# A nanobody against Vibrio TusA, step by step

The starting design is a nanobody (VHH) modelled against a TusA family sulfurtransferase from Vibrio, lying across the target's strands and N-terminus. All structures and binding effects here are model predictions, and experiments might show something different.

Target sequence: MADNLLDLRSERCPMALLLAKRFIKKHTSNTMIGILVQDKSSCHDIERYIKAQGFAYSIEHDEGECLISLKKDN

Starting binder: QVQLQESGGGLVQAGGSLRLSCAASGSIRRLVLTGWYRQAPGKQRELLASIFSGGITNYADSVKDRFTISRDNAKNTVYLQINSLKPEDTAVYYCNSGKFRVGAPNEEYWGQGTQVTVSS

Predicted starting complex, target first:
């Protein structure tokens, strides 16, 4: 399970979005992916990307952190 | 120290059902991404199902019509309902959970396993 998780809490836009895209793209279809972000703009940018790709996803906010959960199904 | 404990295994006749539990204890507050695996003797460990704390699930094709993964966040527990069991489902079943870690590689926790034995 750890290999499917990406910690981007130390990153800001635009680097956070770039790293998230690369991480998502390197995984095959039908893969569960978690991304942890602290930068609010980066959380929004990554969500927009994921939504545009059509992935099923959820976002959980806890103590200023954004956890993006998704299933790569295409 | 974080520990995962599987339970609910045992001996069951073909066609039967079991509910496996994966409970977290110690300093782990919440299971973020939890998977159920099994390993039969002489075989590689295989991922059966996974669930995020937010509810998104995934299943291996081989089990998706017989197995159901679910969670109870209040109990910090993940379940695997395994139905219509066959002798080839005989294996040790393990839960695994990933957690994010600042400044280091992500952490991964395994339980000790629970034996499921299906008789014909």
């Amino acid at each position: 399970m750890a290999d499917n998780l990406l910690d981007l809490r130390s990153e800001r836009c635009p680097m956070a979005l770039l790293l998230a895209k690369r991480f998502i793209k390197k995984h095959t279809s039908n893969t569960m992916i978690g991304i942890l972000v602290q930068d609010k703009s980066s959380c929004h940018d990554i969500e927009r990307y994921i939504k545009a790709q059509g992935f099923a996803y959820s976002i959980e906010h806890d103590e200023g952190e954004c956890l993006i959960s998704l299933k790569k199904d295409n | 120290q974080v520990q995962l404990q599987e339970s609910g295994g045992g001996l069951v006749q073909a066609g039967g059902s079991l509910r496996l539990s994966c409970a977290a204890s110690g300093s782990i507050r919440r299971l973020v991404l939890t998977g159920w695996y099994r390993q039969a003797p002489g075989k590689q460990r295989e991922l059966l199902a996974s669930i995020f704390s937010g509810g998104i699930t995934n299943y291996a094709d081989s089990v998706k019509d017989r197995f159901t993964i679910s969670r109870d966040n209040a109990k910090n527990t993940v379940y695997l309902q395994i139905n219509s069991l066959k002798p080839e489902d005989t294996a040790v079943y393990y839960c695994n959970s990933g957690k994010f870690r600042v400044g280091a590689p992500n952490e991964e926790y395994w339980g000790q396993g629970t034996q499921v034995t299906v008789s014909s």

Residues are numbered sequentially along each chain, not by an antibody scheme. The binder's CDR2 rests F52 and I56 on the strand surface around target M32 and S69, while its S53 and G54 hydrogen-bond to target E60. In CDR1, R29 forms a salt bridge with target D62. In CDR3, F100 lies among target L5, L36 and L67. Several binder residues, including framework Y37 and L47, surround target M1.

Each step alters the parent, meaning the best design so far. Substitutions always refer to the binder.

## Step 1

Problem: G35 in CDR1 only grazes target M1. What does G35L do?

Solution: Predicted binding is much weaker. Leucine packs against target M1, but binder Y37 and L47 lose that residue, and binder L33 loses target M32. The added bulk probably crowds out existing packing.

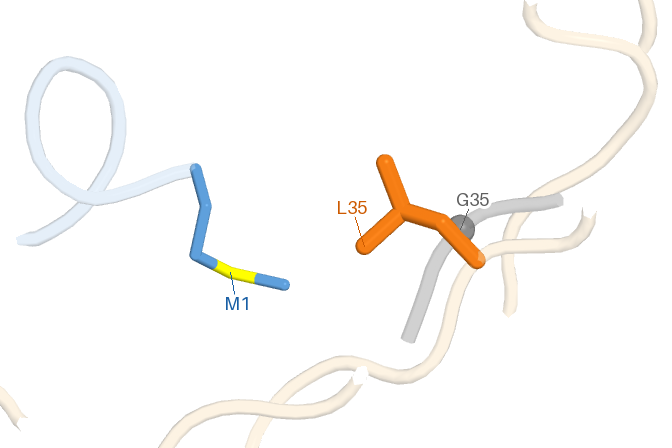
G35L beside target M1, with the old side chain gray, the new one orange and target residues blue. Here and below, any dashes link polar atoms that lie close in one sampled model; the text goes by what most predictions agree on, which may be fewer bonds.

## Step 2

Problem: F52 in CDR2 covers target M32, I33, G34 and S69. How does F52H fare?

Solution: The calculation strongly disfavors it and finds no reliable binding pose. Histidine keeps a ring but is smaller and more polar, which probably suits this largely nonpolar patch poorly.

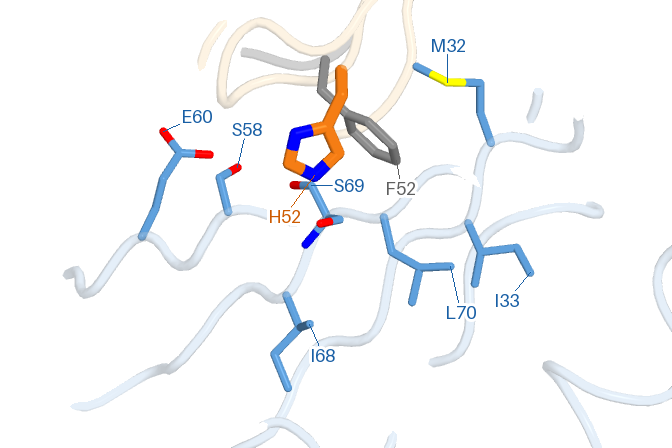
F52H laid onto the parent's pose, near target M32, I33 and S69.

## Step 3

Problem: Besides F52 on its patch, I56 in CDR2 touches target M32, Y57 and S69, and N106 in CDR3 hydrogen-bonds to the backbone of target A2 and L5. What follows from F52V, I56F and N106Q together?

Solution: Predicted binding is far weaker, and the pose becomes uncertain. Valine may be too short or phenylalanine too bulky, but no single substitution can be blamed.

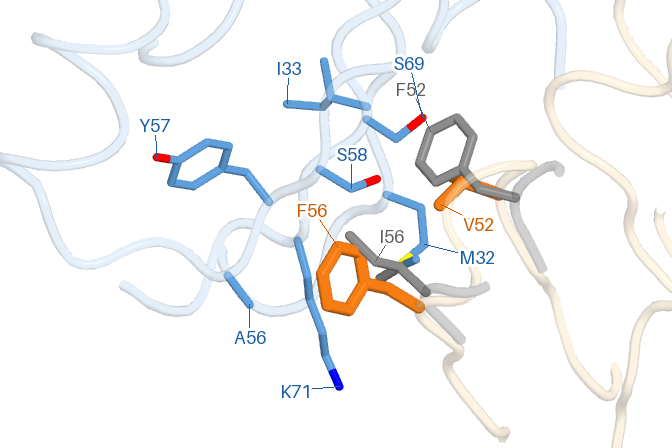
I56F and F52V near target M32, Y57 and S69.

## Step 4

Problem: G54 in CDR2 hydrogen-bonds through its backbone to target E60. What happens with G54Y?

Solution: The variant is heavily disfavored by the calculation. Tyrosine leans on target E60 in place of the hydrogen bond, and binder R29 loses its salt bridge to target D62. The loop may need glycine's small size or backbone freedom.

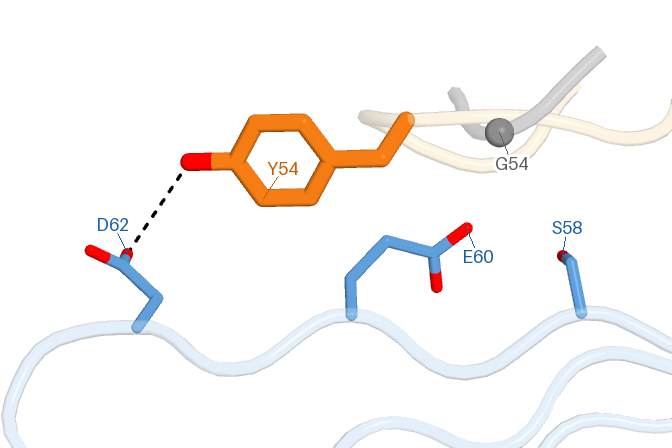
G54Y with target S58, E60 and D62.

## Step 5

Problem: F100 in CDR3 packs against target L5, L6, D7, G34, I35, L36 and L67. Does F100Y change anything?

Solution: Predicted binding is about the same, and the parent stays. The ring keeps most of its packing, and tyrosine hydrogen-bonds to the backbone of target I35. That bond may only repay the cost of burying a hydroxyl.

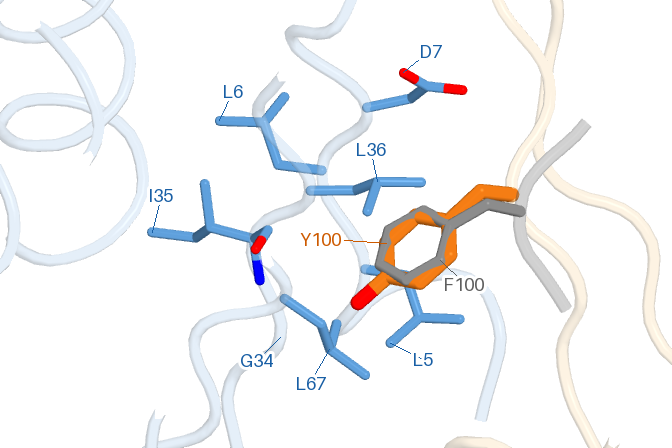
F100Y among target L5, I35, L36 and L67.

## Step 6

Problem: The parent still has the backbone bond from G54 to target E60. How does G54P compare?

Solution: Binding is predicted to be much weaker. Proline makes no lasting contact with the target, although binder R29 now touches target E63. Proline has no backbone NH to donate and restricts the loop, so, like tyrosine, it probably disturbs an arrangement that glycine allows.

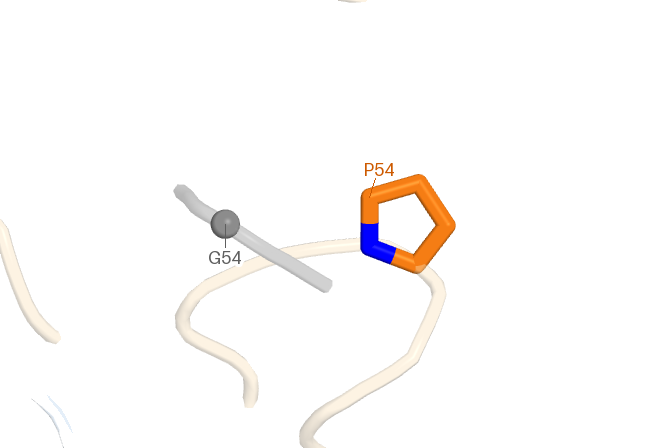
G54P, with the parent laid onto the variant's pose.

## Step 7

Problem: E108 in CDR3 rests against target A2. What is the effect of E108Y?

Solution: Predicted binding is stronger, and this variant becomes the parent. Tyrosine hydrogen-bonds to target D3 and packs against D3 and L5. Binder R29 gains a salt bridge to target E65, and binder R30 engages target L36 and the D62 backbone, while some contacts with target M1 go. Replacing a negative charge near an aspartate with a ring that reaches a leucine plausibly explains the gain.

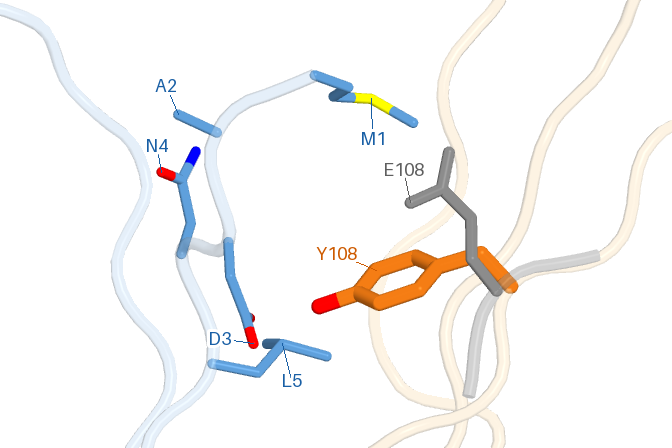
E108Y beside target A2, D3 and L5.

## Step 8

Problem: R30 in CDR1 touches target L36, bonds to the D62 backbone and forms a salt bridge with E65. Binder G54 bonds to target E60, and N96 in CDR3 touches target M1. What do R30N, G54N and N96R do together?

Solution: The calculation disfavors the set by a wide margin, leaving no dependable pose. Losing both the positive charge at position 30 and the glycine could explain this, though the three effects cannot be separated.

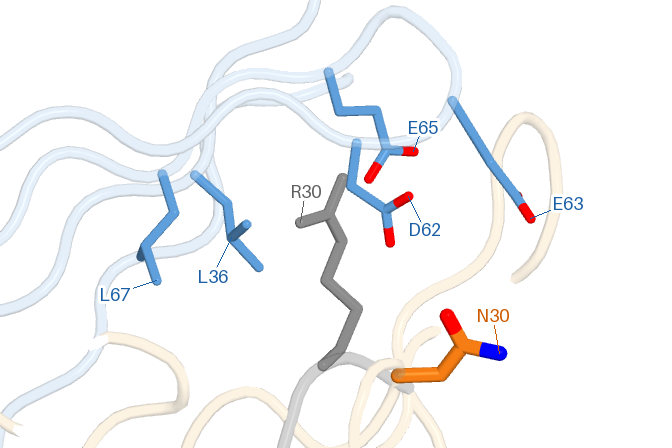
R30N near target L36, D62 and E65.

## Step 9

Problem: F100 spans target L5, L6, D7, I35, L36 and L67. How does F100I fare?

Solution: Predicted binding is weaker. Isoleucine keeps target L5, D7 and L36 but misses L6, I35 and L67. It probably fills this hydrophobic site less completely than a ring.

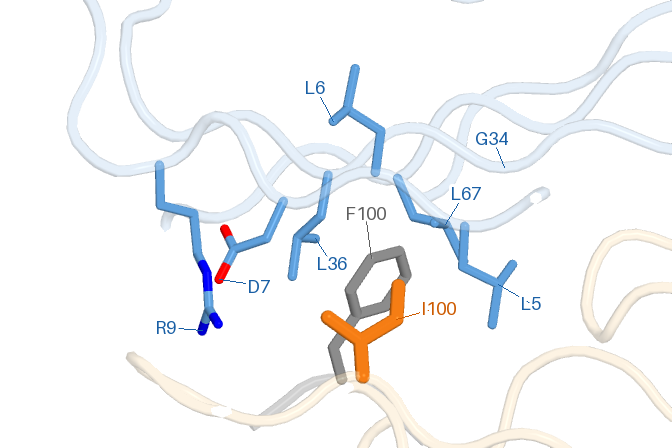
F100I among target L5, D7, L36 and L67.

## Step 10

Problem: Binder R30 engages target L36, D62 and E65, S50 in CDR2 brushes target M32, and N106 bonds to the backbone of target L5. What comes of R30A, S50G and N106R?

Solution: A much weaker interaction is predicted. Alanine holds no contact, glycine still only brushes target M32, and arginine keeps the backbone bond while packing on target L5. Binder R29 also loses its salt bridge to target E63. Weakened charge pairing is a likely contributor, but is not isolated.

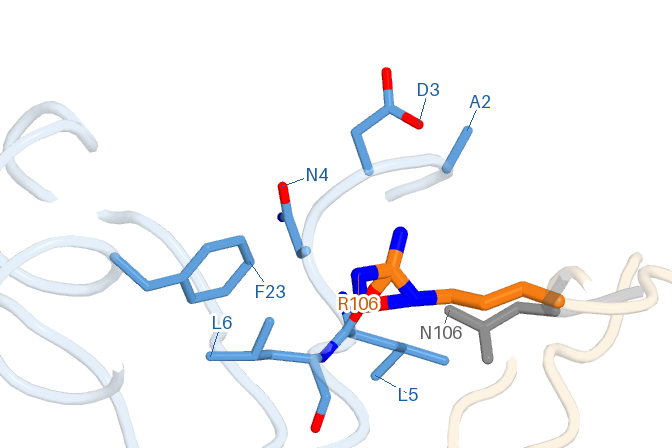
N106R near target D3, N4 and L5.

## Step 11

Problem: Binder R29 pairs with target D62, E63 and E65, while binder F52 and I56 pack around target M32 and S69. What is the result of R29G, F52D and I56L?

Solution: This combination is strongly disfavored by the calculation. Glycine loses the salt bridges. Aspartate hydrogen-bonds to target S58 and S69 but leaves M32, I33 and G34, and leucine shifts toward target A56, L70 and K71. The new polar bonds probably cannot offset the lost packing and charge pairing, though each substitution's share is unknown.

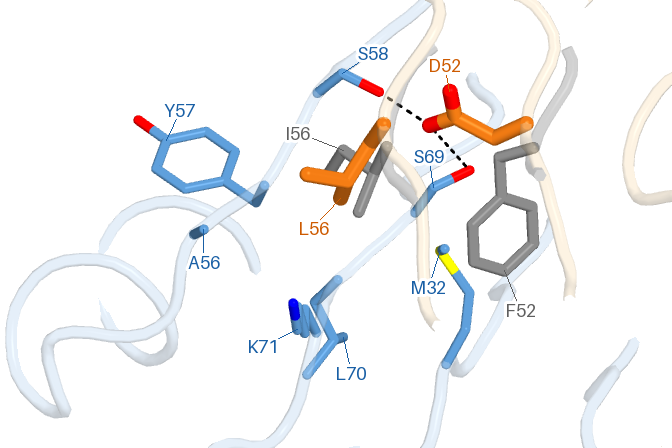
I56L and F52D near target M32, S58, S69 and K71.

## Step 12

Problem: F100 still occupies the site between target L5, L36 and L67. What does F100L do?

Solution: Predicted binding is far weaker. Leucine touches only target L5 and L36, and binder R30, L33 and I56 each lose a contact. Isoleucine is the same size and costs less, so shape probably matters along with nonpolar bulk.

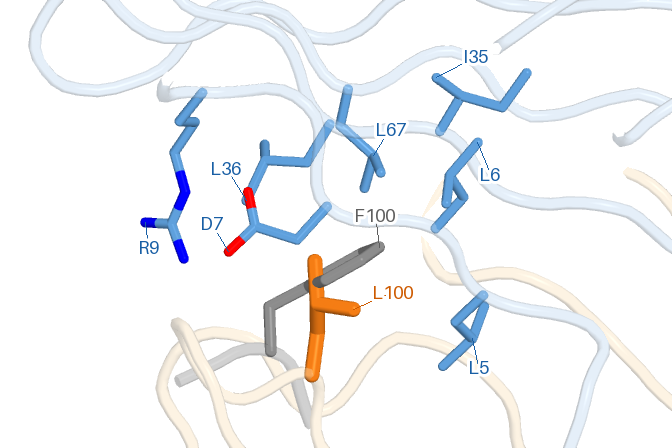
F100L among target L5, L36 and L67.

## Step 13

Problem: Binder I56 lies against target M32, Y57, S58 and S69. How does I56Y compare?

Solution: The calculation strongly disfavors it and cannot place the binder with confidence. An aromatic ring may be too large here, which would also fit the variant containing I56F.

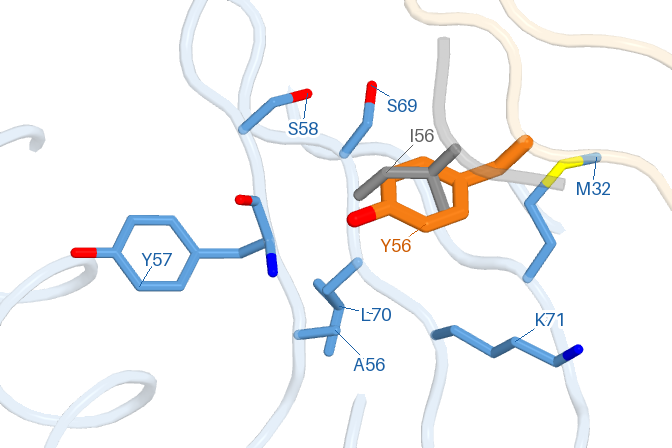
I56Y near target M32, Y57, S58 and S69.

## Step 14

Problem: Binder F52 continues to cover target M32, I33, G34 and S69. What happens with F52M?

Solution: Predicted binding is essentially unchanged, so F52 stays. Methionine keeps target M32 and S69, and binder Y108 gains a bond to the backbone of target N4. Set beside the earlier variants, this suggests that a large nonpolar side chain matters more than aromaticity.

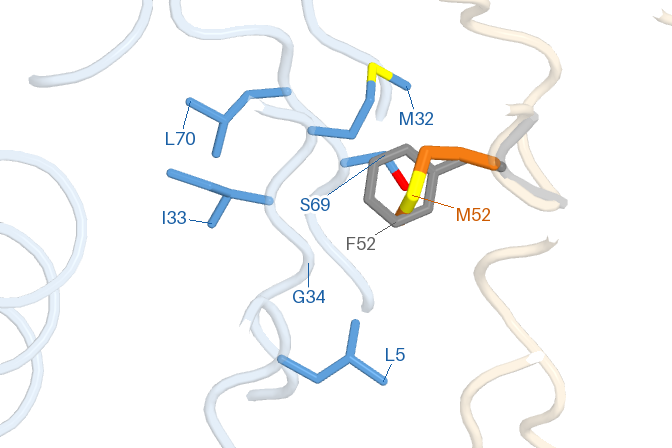
F52M over target M32, G34 and S69.

## Step 15

Problem: S53 in CDR2 hydrogen-bonds to target E60. What is the effect of S53T?

Solution: The calculation favors it, and T53 joins Y108 in the parent. Threonine keeps the bond to target E60, while binder I56 loses target S69. The contacts do not explain the gain, though the branched side chain may steady the loop.

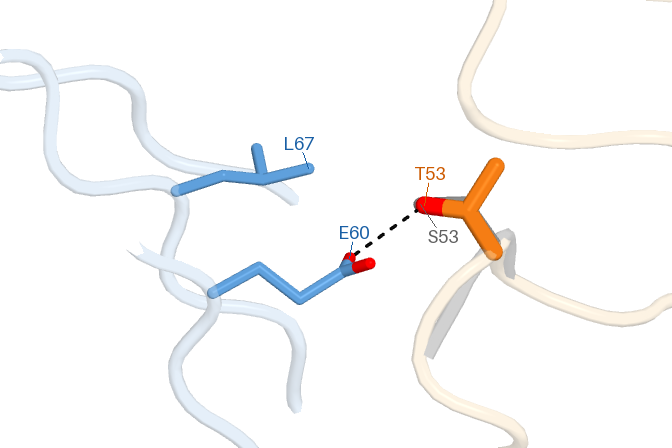
S53T with target E60 and L67.

## Step 16

Problem: Binder T53 now supplies the hydrogen bond to target E60. How does T53V fare?

Solution: Binding is predicted to be far weaker. Valine loses the bond and merely grazes target L67, and binder R29 and R30 lose some of their contacts. Valine has nearly threonine's shape, so the hydroxyl is probably what this position needs.

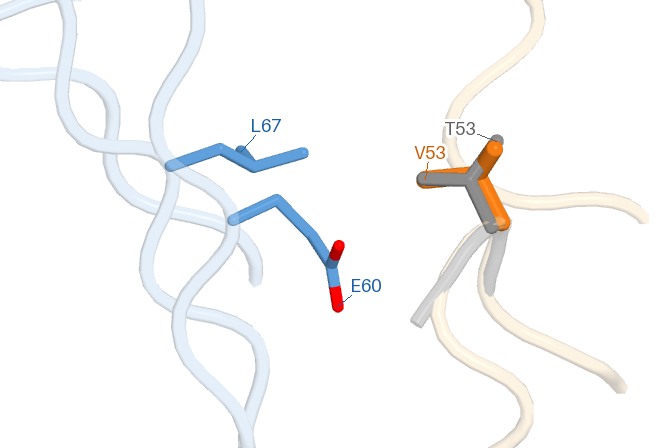
T53V with target E60 and L67.

## Step 17

Problem: In CDR3, F100 fills the site around target L5, L36 and L67, V102 just reaches target R9, and E107 has no stable contact. What do F100I, V102R and E107V do together?

Solution: Predicted binding is stronger, and all three are carried forward. Isoleucine again touches only target L5, D7 and L36, and V107 makes no stable contact. R102 forms a salt bridge with target E65, despite lying against the like-charged target R9. Binder F52 gains target L5, and binder N106 bonds to target D3.

Since F100I alone is disfavored in step 9, the new salt bridge or the removal of a negative charge may outweigh its cost. Neither is tested separately.

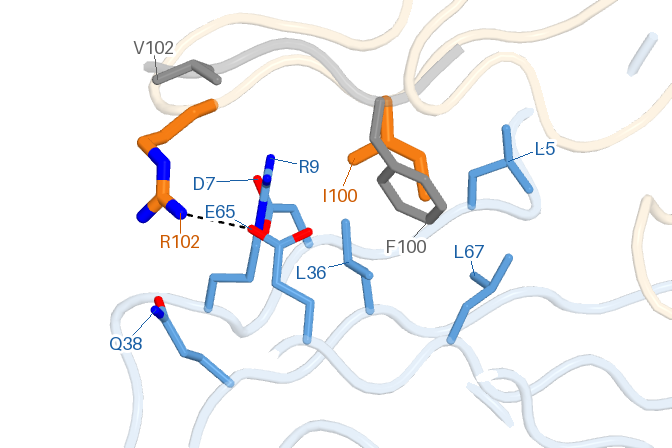
F100I and V102R near target L5, R9, L36 and E65.

## Step 18

Problem: Binder F52 now touches target L5 as well as M32, I33, G34 and S69. What does F52P do?

Solution: It is strongly disfavored by the calculation, with no trustworthy pose. Proline is probably too short to cover the patch and may also distort CDR2.

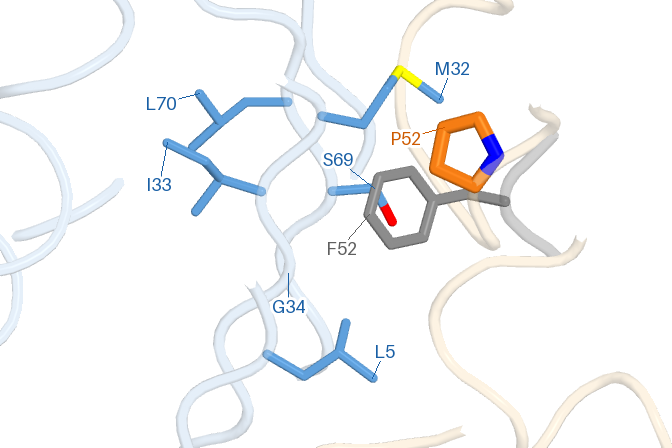
F52P laid onto the parent's pose, near target L5, M32 and S69.

## Step 19

Problem: Binder R29 forms salt bridges with target D62, E63 and E65. How does R29K compare?

Solution: Predicted binding barely moves, and the parent keeps R29. Lysine pairs only with target E63, while binder L33 regains target M32. A positive charge near this acidic cluster may matter more than its exact pairing.

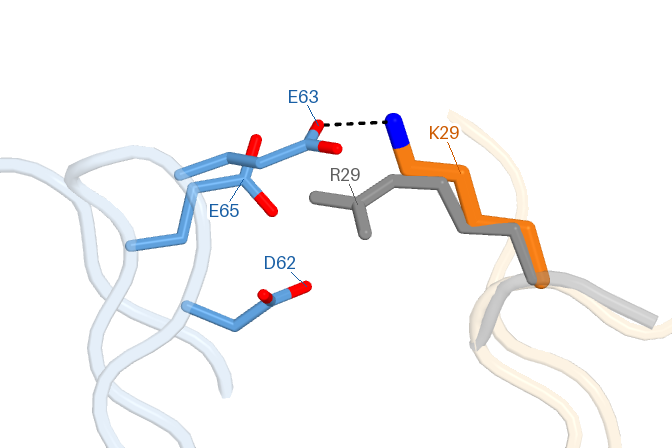
R29K facing target D62, E63 and E65.

## What this target wants from a binder

The best design comes from step 17 and carries S53T, F100I, V102R, E107V and E108Y. Its predicted binding is much stronger than the starting design's, and its interface is modelled with confidence.

Final binder: QVQLQESGGGLVQAGGSLRLSCAASGSIRRLVLTGWYRQAPGKQRELLASIFTGGITNYADSVKDRFTISRDNAKNTVYLQINSLKPEDTAVYYCNSGKIRRGAPNVYYWGQGTQVTVSS

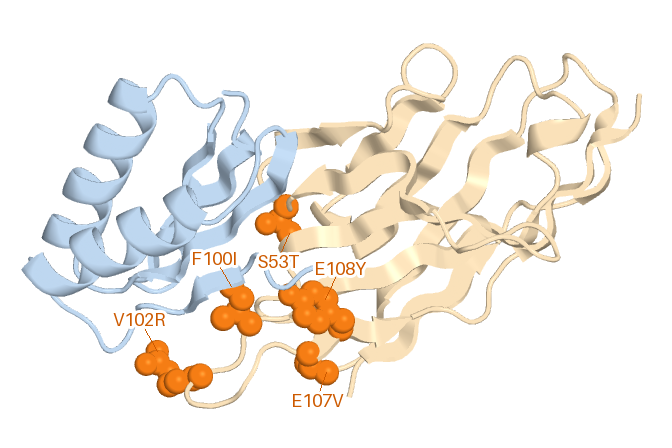
The final complex, with the target pale blue, the binder pale orange and side chains that differ from the start as orange spheres.

On the strand surface around target M32, the predictions favor a large nonpolar residue at binder position 52, either phenylalanine or methionine, with isoleucine at 56. Facing target E60, they favor a hydroxyl at 53, preferably threonine, and glycine at 54.

Toward the acidic cluster of target D62, E63 and E65, they favor positive charge: arginine or lysine at binder position 29, and probably arginine at 30 and 102, although those two are changed only in combinations. Near target D3 and L5, tyrosine at binder position 108 is preferred to glutamate. At 100, phenylalanine and tyrosine do equally well, while isoleucine is favored only together with V102R and E107V.

The predictions argue against leucine at binder positions 35 and 100, histidine or proline at 52, valine at 53, tyrosine or proline at 54, and an aromatic ring at 56.